# Fitting an antibody to an immunity protein 35 domain

A surface that mixes aromatic rings, charged side chains and exposed loop backbone poses an awkward chemical problem. A binder has to cover the greasy parts while offering partners to the polar groups it takes away from water. The site here, on a bacterial immunity protein 35 domain-containing protein, was such a surface, and the binder was an antibody Fv. All structures were computed, so every effect on binding is a prediction, not a measurement.

Target sequence: MEYEVAKQRVHKFINDRFDSDDELIIEDEGIIETDFGWVFPYDSKKFLESGELIYASVGNAPIIFDNRDESIHITGTAHDVDYYINQHQEYYNPQS

Starting antibody: VH: EVQLVESGGGLIQPGGSLRLSCAASGFTFSDYHMSWVRQAPGKGLEWVSVIYAIGLTNYADSVKGRFTISRDNSKNTLYLQMSSLRAEDTAVYYCAREEYNPFDYWGQGTMVTVSS VL: DIQMTQSPFTLSASVGDRVTITCRASQSVYGHLNWYQQKPGKAPKLLIYANDKLESGVPSRFSGSESGTDFTLTISSLQPEDFATYYCQQFDPSGDTFGQGTKVEIK

A model of the two together, with the target as the first chain:
């Protein structure tokens, strides 16, 4: 799957999955490319356009997109993103 | 040891309100997503609602607008505020923990009966 | 929403039997299907996550597999403690979805 299509799917996923009054958008500067796909950070549109901290989603859980099977995974906030990338690589293998 | 203990269930009339609680221990509560899952007597499991560690929520269509999920991280407690209760809301209500994918720990459940 | 069709609804088996339970998704799932065991009067217990990964402490007689939108839980040699109801569960963009359940009963 192409990066832009994967990004569009994740954008739709976060806005369908989360019951938020404000649109959530992917924060392009924080996107991580991995061997299996991408990690997409996100925040509220109001925060990303305004810079006002009152709109920020504190401690967001970035989205893993696995391009091997087009799967979408919500991470947690307990660890750095690298922890979740490593956990995903260790415990998730769709081509078994 | 991870523990989840639900309370607040009981018998209530249709149209009534009830608040369920889930007390968590043995883990850093604020780092985890938490869900309510219910099971009507003799029936299967039905997901009800989730509150993510970041505070965002989601609801099953059958309860949207009537139920409100919340958490108090200072008390390690998950809540479900139920209103406009119907007979079909009769169920055992479980709280469940989610970190990465599946519901890895569940409480024992609390029974809610909605009957005249 | 993704519909999960679990079959059979009830299964009679003897200790030592190989037992197979199937879930079919109405469309592609978002990357993982999980299996839970529930005994009467008890909360569900996670058995299998991410299609085929055993949860810690789950006996190796349990296994999961997938082919397209068909997902299978297999118990290679049924034990007395395995008589229970089994549920599949998948991740849906609008919420989580459980299968209807398969009750495994002693023959």
């Amino acid at each position: 799957m192409e990066y832009e299509v994967a990004k569009q799917r994740v954008h739709k996923f976060i806005n369908d999955r989360f019951d938020s009054d404000d649109e959530l958008i992917i924060e392009d500067e924080g996107i991580i490319e991995t061997d299996f796909g991408w990690v997409f950070p996100y925040d509220s549109k109001k925060f990303l356009e305004s810079g006002e901290l009152i709109y920020a989603s504190v401690g967001n859980a970035p989205i893993i997109f696995d391009n091997r099977d087009e799967s979408i995974h919500i991470t947690g906030t307990a660890h750095d993103v690298d922890y979740y990338i490593n956990q995903h690589q260790e415990y998730y293998n769709p081509q078994s | 040891e991870v523990q989840l203990v639900e309370s607040g269930g009981g018998l209530i009339q249709p149209g009534g309100s009830l608040r369920l609680s889930c007390a968590a221990s043995g883990f850093t509560f604020s780092d985890y997503h938490m869900s309510w899952v219910r099971q009507a007597p003799g029936k299967g499991l039905e997901w009800v609602s989730v509150i993510y560690a970041i505070g965002l929520t989601n609801y099953a269509d059958s309860v949207k607008g009537r139920f409100t999920i919340s958490r108090d991280n200072s008390k390690n407690t998950l809540y479900l505020q139920m209103s406009s209760l119907r007979a079909e809301d009769t169920a055992v209500y479980y709280c469940a923990r989610e970190e990465y994918n599946p519901f890895d720990y569940w409480g024992q459940g609390t029974m809610v009966t909605v009957s005249s | 929403d993704i519909q999960m069709t679990q079959s059979p609804f009830t299964l009679s088996a003897s200790v030592g039997d190989r037992v197979t339970i199937t879930c079919r998704a109405s469309q592609s799932v978002y990357g993982h299907l999980n299996w839970y065991q529930q005994k009467p009067g008890k909360a569900p217990k996670l058995l299998i996550y991410a299609n085929d990964k055993l949860e810690s402490g789950v006996p190796s007689r349990f296994s999961g597999s997938e082919s397209g939108t068909d997902f299978t839980l297999t118990i290679s040699s049924l034990q007395p403690e395995d008589f229970a109801t089994y549920y599949c569960q998948q991740f849906d963009p609008s919420g989580d979805t459980f299968g209807q359940g398969t009750k495994v009963e002693i023959k």

Heavy- and light-chain residues carry the prefixes H: and L:, and target residues have none. Numbering runs sequentially along each chain, without an antibody scheme. Each mutant was made from the best design so far, called the template, and compared with it.

## The heavy-chain loops

The first mutant combined H:D31K in CDR-H1 with H:I54A in CDR-H2. The aspartate had rested on A78, while the isoleucine had reached Y42, G59 and N60. The modelled interface improved, and both changes entered the template.

H:K31 lay against T77 and A78, with a hydrogen bond from its backbone to T77. H:A54 kept only N60, but nearby H:L56 picked up Y42, and farther away H:Y100 lost H73. Trimming the branched side chain may have let the loops settle better, though either change could have been responsible.

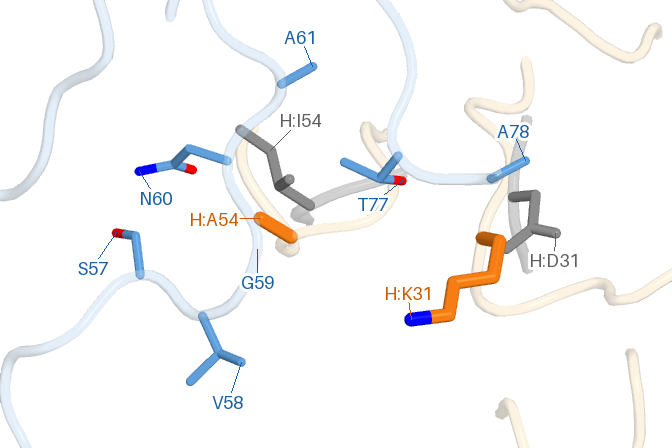
H:I54A and H:D31K are shown near G59, N60, T77 and A78, with old side chains in gray, new ones in orange and target residues in blue. Dashes in these pictures mark polar contacts in a single prediction; some don't hold up in repeat predictions, and the text doesn't count them.

In CDR-H3, H:E99D was paired with H:Y100M. The glutamate had touched and hydrogen-bonded to Y84, and the tyrosine had leaned on Q87 and H88, with a hydrogen bond to the latter. The predicted effect was positive, making this the new template.

H:D99 preserved the interactions with Y84, while H:M100 settled against T75 and Y84. A flexible methionine may have suited this spot between loop and helix better than a rigid ring, although the shorter acid could also have contributed.

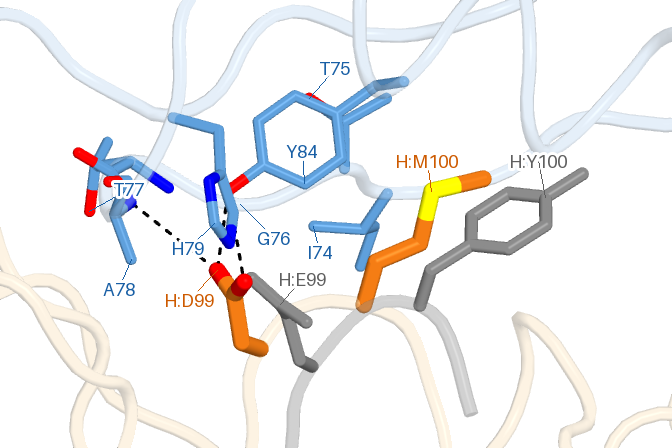
H:Y100M and H:E99D appear with Y84 and the target stretch from I74 to H79.

Next came H:Y52I with L:G95Y. The CDR-H2 tyrosine had covered F18 and I74, and the CDR-L3 glycine had only grazed R17. The modelled interface deteriorated sharply, so the template stood.

The antibody adopted a different pose, in which H:I52 met F18 and L24 but not I74, and L:Y95 still hardly reached R17. Isoleucine probably could not span the hydrophobic patch as the ring had, but replacing a glycine may also have disturbed the light-chain loop.

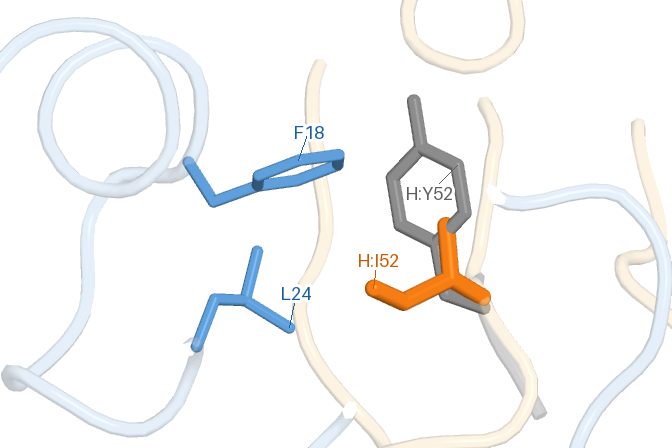
H:Y52I is shown beside F18 and L24, with the old binder laid onto the new pose.

Another mutant carried H:H33Q and H:M100H. The CDR-H1 histidine had hydrogen-bonded to the backbone of T75, and the methionine had contacted T75 and Y84. The predicted effect was negative, and neither change was kept.

H:Q33 merely brushed T75 and G76, and the backbone hydrogen bond between H:K31 and A78 disappeared. H:H100 retained the methionine's partners and added a hydrogen bond to Q87, which apparently did not repay the looser hold on the target's loop backbone.

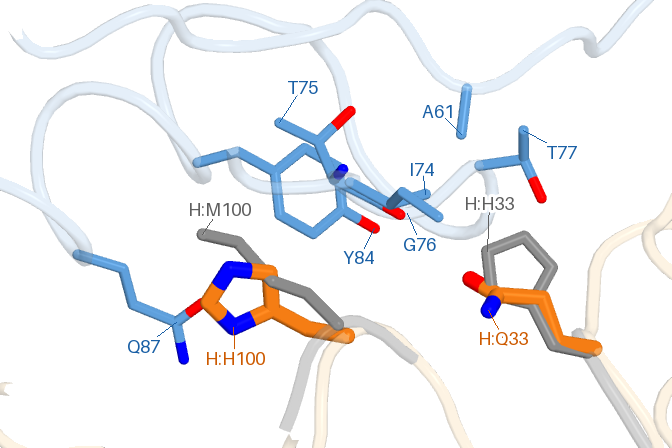
H:M100H and H:H33Q are drawn with T75, G76, Y84 and Q87.

## Around CDR-H2 and the light-chain loops

H:N58Q and L:P93L altered residues that both met R17. The asparagine had lain against it, and the proline had hydrogen-bonded to it through the backbone while touching F13. The predicted effect was roughly neutral, and the template was retained.

H:Q58 made only glancing contact with R17, and L:L93 kept F13 without the hydrogen bond. These particular links to R17 therefore seemed to contribute little.

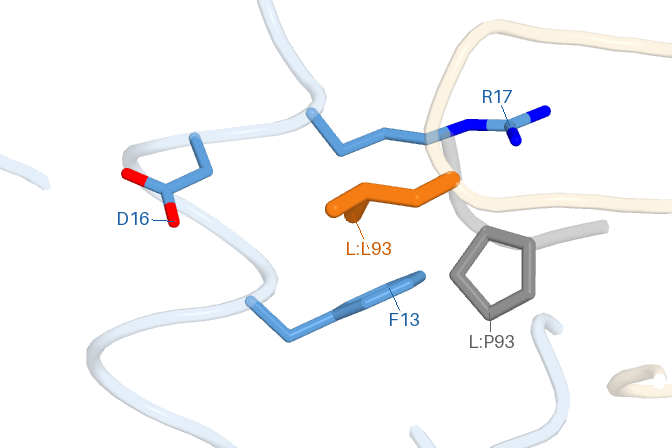
L:P93L appears near F13, D16 and R17, with the old binder superimposed on the new pose.

L:G31S and L:F91L replaced residues that had scarcely reached Y92 and I74, respectively. The modelled interface was about as good as before, and the pair was not adopted.

L:S31 skimmed I72, while L:L91 lay at the fringe of F13, R17 and I74. Exchanging one set of marginal contacts for another plausibly left little to gain or lose.

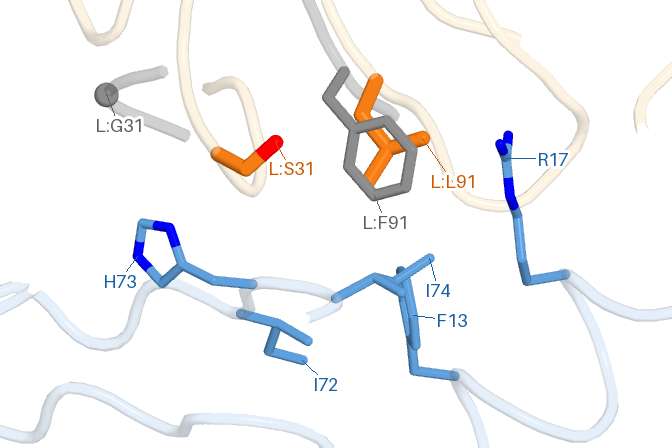
L:F91L and L:G31S are shown with F13, R17, I72 and I74, the old binder overlaid on the new pose.

H:A54D was then tried with L:Y30T. The alanine had sat against N60, and the CDR-L1 tyrosine had spread over S71, H73 and Y92. The modelled interface deteriorated, and the mutant was set aside.

H:D54 kept N60 and gained a hydrogen bond to Y42. L:T30 made a backbone hydrogen bond to Y92 but lost the ring's packing. That loss, or the cost of stripping water from an aspartate, may have outweighed the new bonds.

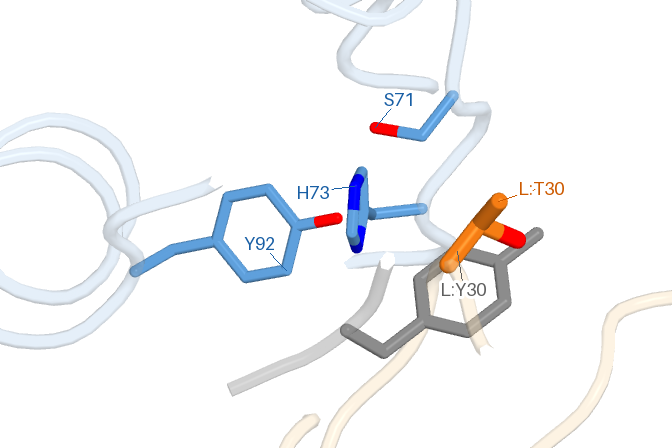
L:Y30T is drawn beside S71, H73 and Y92.

Within CDR-L1, L:S28M accompanied L:H32G. The serine had had no steady target partner, whereas the histidine had rested on Y92. The predicted effect was strongly negative, and both were discarded.

The mutant could not be placed reliably on the target, so no contacts could explain the result. One possibility is that glycine both removed the ring facing Y92 and loosened the loop.

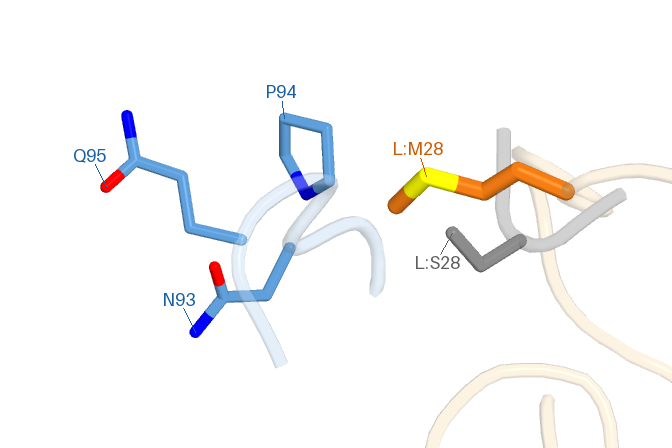
L:S28M appears near N93, P94 and Q95, with the mutant laid onto the earlier design's pose.

## CDR-H3 and its heavy-chain partners

H:D99A was combined with H:M100Y, which restored the starting tyrosine. The aspartate had touched and hydrogen-bonded to Y84, and the methionine had nestled against T75 and Y84. Here the modelled interface deteriorated greatly, leaving the template in place.

No trustworthy binding arrangement emerged. Losing the aspartate's hydrogen bonding, bringing back a bulky ring, or both could have been the cause.

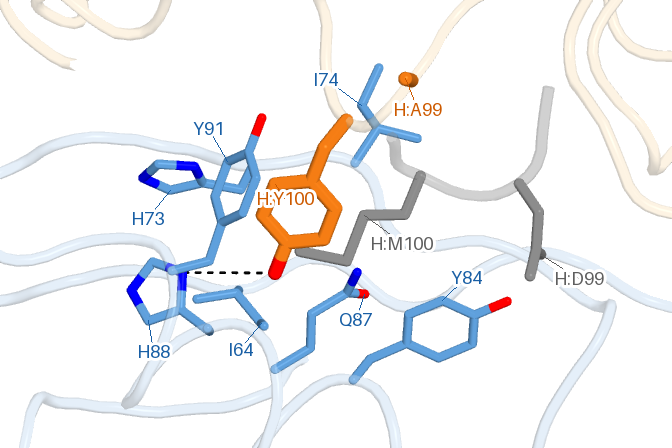
H:M100Y and H:D99A are shown with H73, Y84, Q87 and H88.

H:A54I with H:M100Y returned both positions to their starting residues while leaving H:K31 and H:D99 intact. The alanine had contacted N60, and the methionine T75 and Y84. A large negative effect was predicted, and the reversions were dropped.

H:I54 regained Y42 and G59. H:Y100 touched H73, T75, Y84, Q87 and H88 and hydrogen-bonded to H88, while L:P93 lost F13. The bulkier residues thus touched more of the target, perhaps at the expense of the overall fit. This suggested that at least one of H:A54 and H:M100 mattered, without showing which.

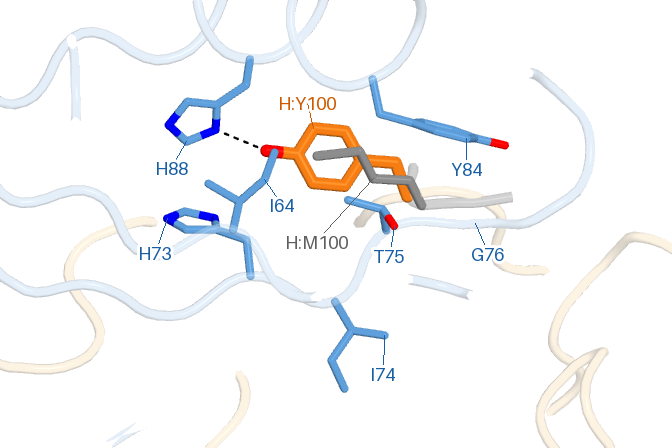
H:M100Y is drawn among H73, T75, Y84 and H88.

## CDR-L1 and the surface around Y92

L:H32F came with L:D52S in CDR-L2. The histidine had leaned on Y92, and the aspartate had made no lasting target contact. The modelled interface improved, and this mutant became the template.

L:F32 still lay against Y92, and L:S52 still lacked a steady partner, so the contacts did not explain the gain. Phenylalanine may have offered a more hydrophobic face to the tyrosine, or removing a negative charge may have helped indirectly.

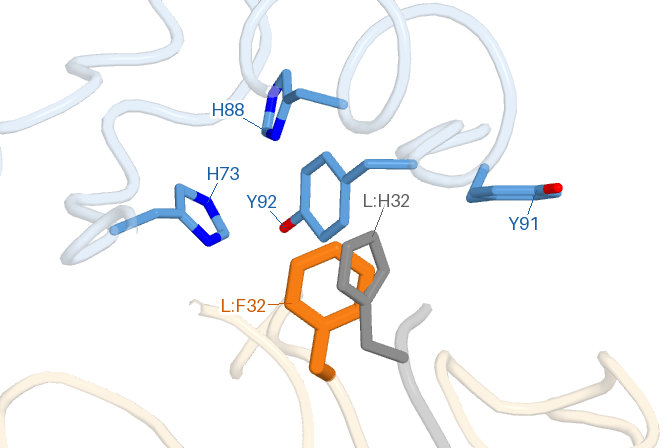
L:H32F appears with H73, H88, Y91 and Y92.

The following mutant joined L:G31Y to L:N51M. The glycine had just brushed Y92, and the asparagine had had no consistent contact. The predicted effect was negative, and the template did not change.

L:Y31 reached I72 and L:M51 grazed Y92. Across the interface, however, H:L56 lost L24 and H:D99 lost its hydrogen bond to the T77 backbone. Added bulk on the light chain may have nudged the heavy chain out of position.

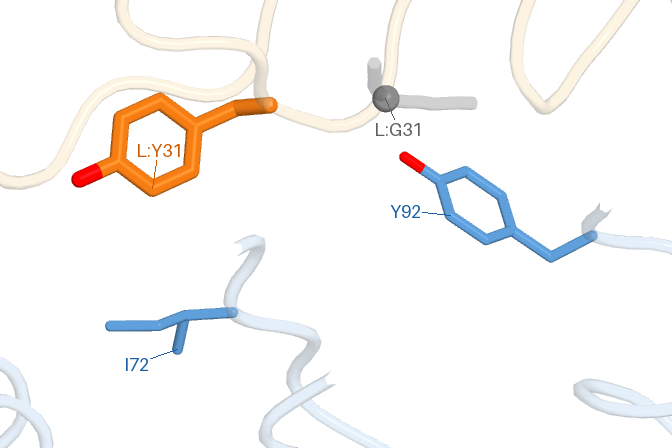
L:G31Y is shown near I72 and Y92.

L:G31Y was also tested with L:D92T. The glycine had been in faint contact with Y92, and the CDR-L3 aspartate had held nothing steadily. The modelled interface deteriorated, and neither change went forward.

L:Y31 hardly touched Y92 and L:T92 found no partner, leaving no clear explanation in the contacts. Suspicion fell on the glycine replacement because the previous mutant shared it.

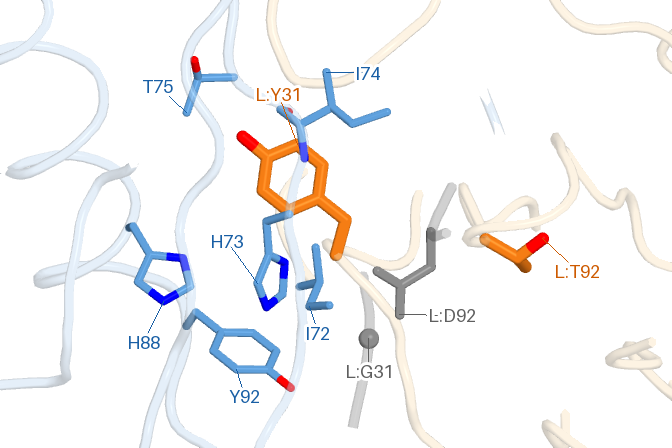
L:G31Y and L:D92T are drawn with I72, H73, H88 and Y92.

H:L56A and L:Y30R involved separate patches. The leucine had nested against F18, L24 and Y42, while in this template the tyrosine had touched D69 and made a backbone hydrogen bond to Y92. The predicted effect proved strongly negative, and the mutant was rejected.

H:A56 only skimmed F18 and D19, and L:R30 barely engaged D69, E70 and S71 despite the complementary charges. H:K31 lost its backbone hydrogen bond with A78, H:A53 its contact with T77, and H:D99 its hydrogen bond to the T77 backbone. Removing the leucine and the ring together probably unsettled the whole interface.

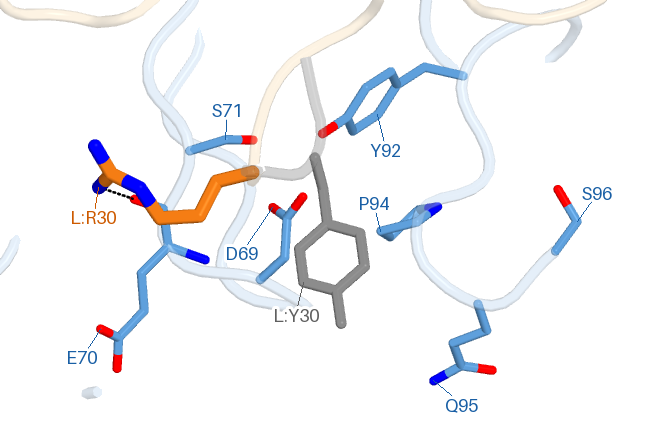
L:Y30R appears beside D69, E70, S71 and Y92.

L:G31D and L:S94H replaced small residues that had lightly touched Y92 and R17, respectively. With this pair the modelled interface deteriorated, so the template was kept.

The new residues made the same faint contacts, which left the decline unexplained. Glycine permits backbone shapes that other residues resist, and CDR-L1 may have benefited from that freedom, although serine's earlier tolerance pointed more toward size.

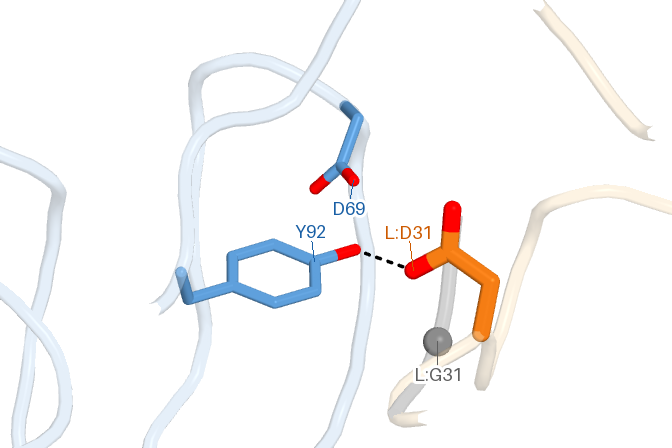
L:G31D is shown with D69 and Y92.

L:Y30F was paired with its neighbour L:G31L. The tyrosine had rested on D69 with its backbone hydrogen-bonded to Y92, which the glycine had only grazed. The predicted effect was negative, and these changes were left out.

L:F30 contacted I72 instead, L:L31 stayed marginal to Y92, and H:D99 lost its hydrogen bond to the T77 backbone. The missing hydroxyl may have mattered, but the result also fitted a preference for a small residue at L:31.

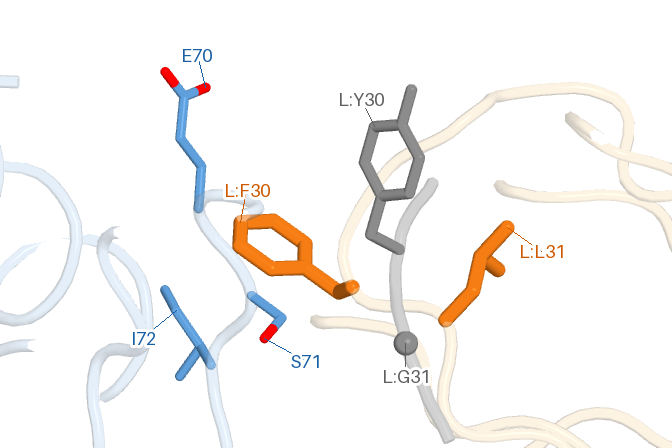
L:Y30F and L:G31L are drawn near E70, S71 and I72, with the old binder laid onto the new pose.

## The interface as a whole

The best design carried H:D31K, H:I54A, H:E99D, H:Y100M, L:H32F and L:D52S. Its modelled interface was greatly improved over the start and was predicted with moderate confidence.

Final antibody: VH: EVQLVESGGGLIQPGGSLRLSCAASGFTFSKYHMSWVRQAPGKGLEWVSVIYAAGLTNYADSVKGRFTISRDNSKNTLYLQMSSLRAEDTAVYYCAREDMNPFDYWGQGTMVTVSS VL: DIQMTQSPFTLSASVGDRVTITCRASQSVYGFLNWYQQKPGKAPKLLIYANSKLESGVPSRFSGSESGTDFTLTISSLQPEDFATYYCQQFDPSGDTFGQGTKVEIK

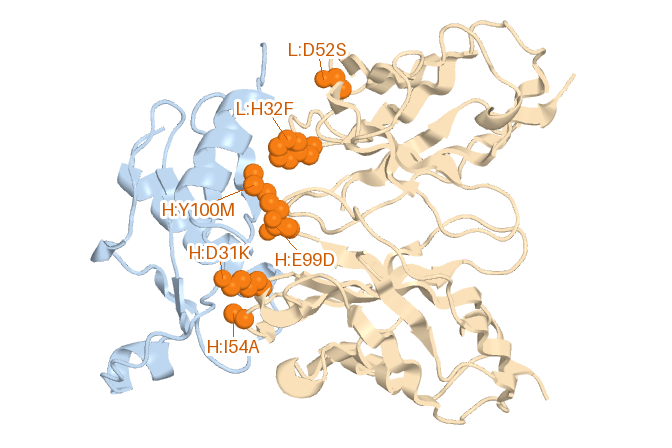
The whole complex shows the target in pale blue and the antibody in pale orange, with side chains that differ from the start as orange spheres.

The predictions favored a binder that hydrogen-bonded to the target loop from T75 to A78. Histidine at H:33 met the T75 backbone, the backbone of H:K31 met T77 and A78, and the short acid H:D99 reached the backbones of both as well as Y84. Alongside these, the models preferred the combination of flexible methionine at H:100, against T75, Y84 and H88, and small alanine at H:54, against N60.

They also favored hydrophobic cover, with an aromatic ring at H:52 over F18 and I74 and leucine at H:56 against F18, L24 and Y42, next to a backbone pairing of H:T57 with D19. On the light chain, the preferred arrangement near Y92 placed a small residue at L:31 between the rings of L:Y30 and L:F32, with L:K53 on Y91.

Because changes always came in pairs, the warnings about single positions remain inferences. The predictions argued against shrinking H:Y52, H:L56 or the CDR-L1 rings, going larger than serine at L:31, restoring bulk at H:54 and H:100 together, and trading hydrogen bonds to the target's loop backbone for extra contacts elsewhere.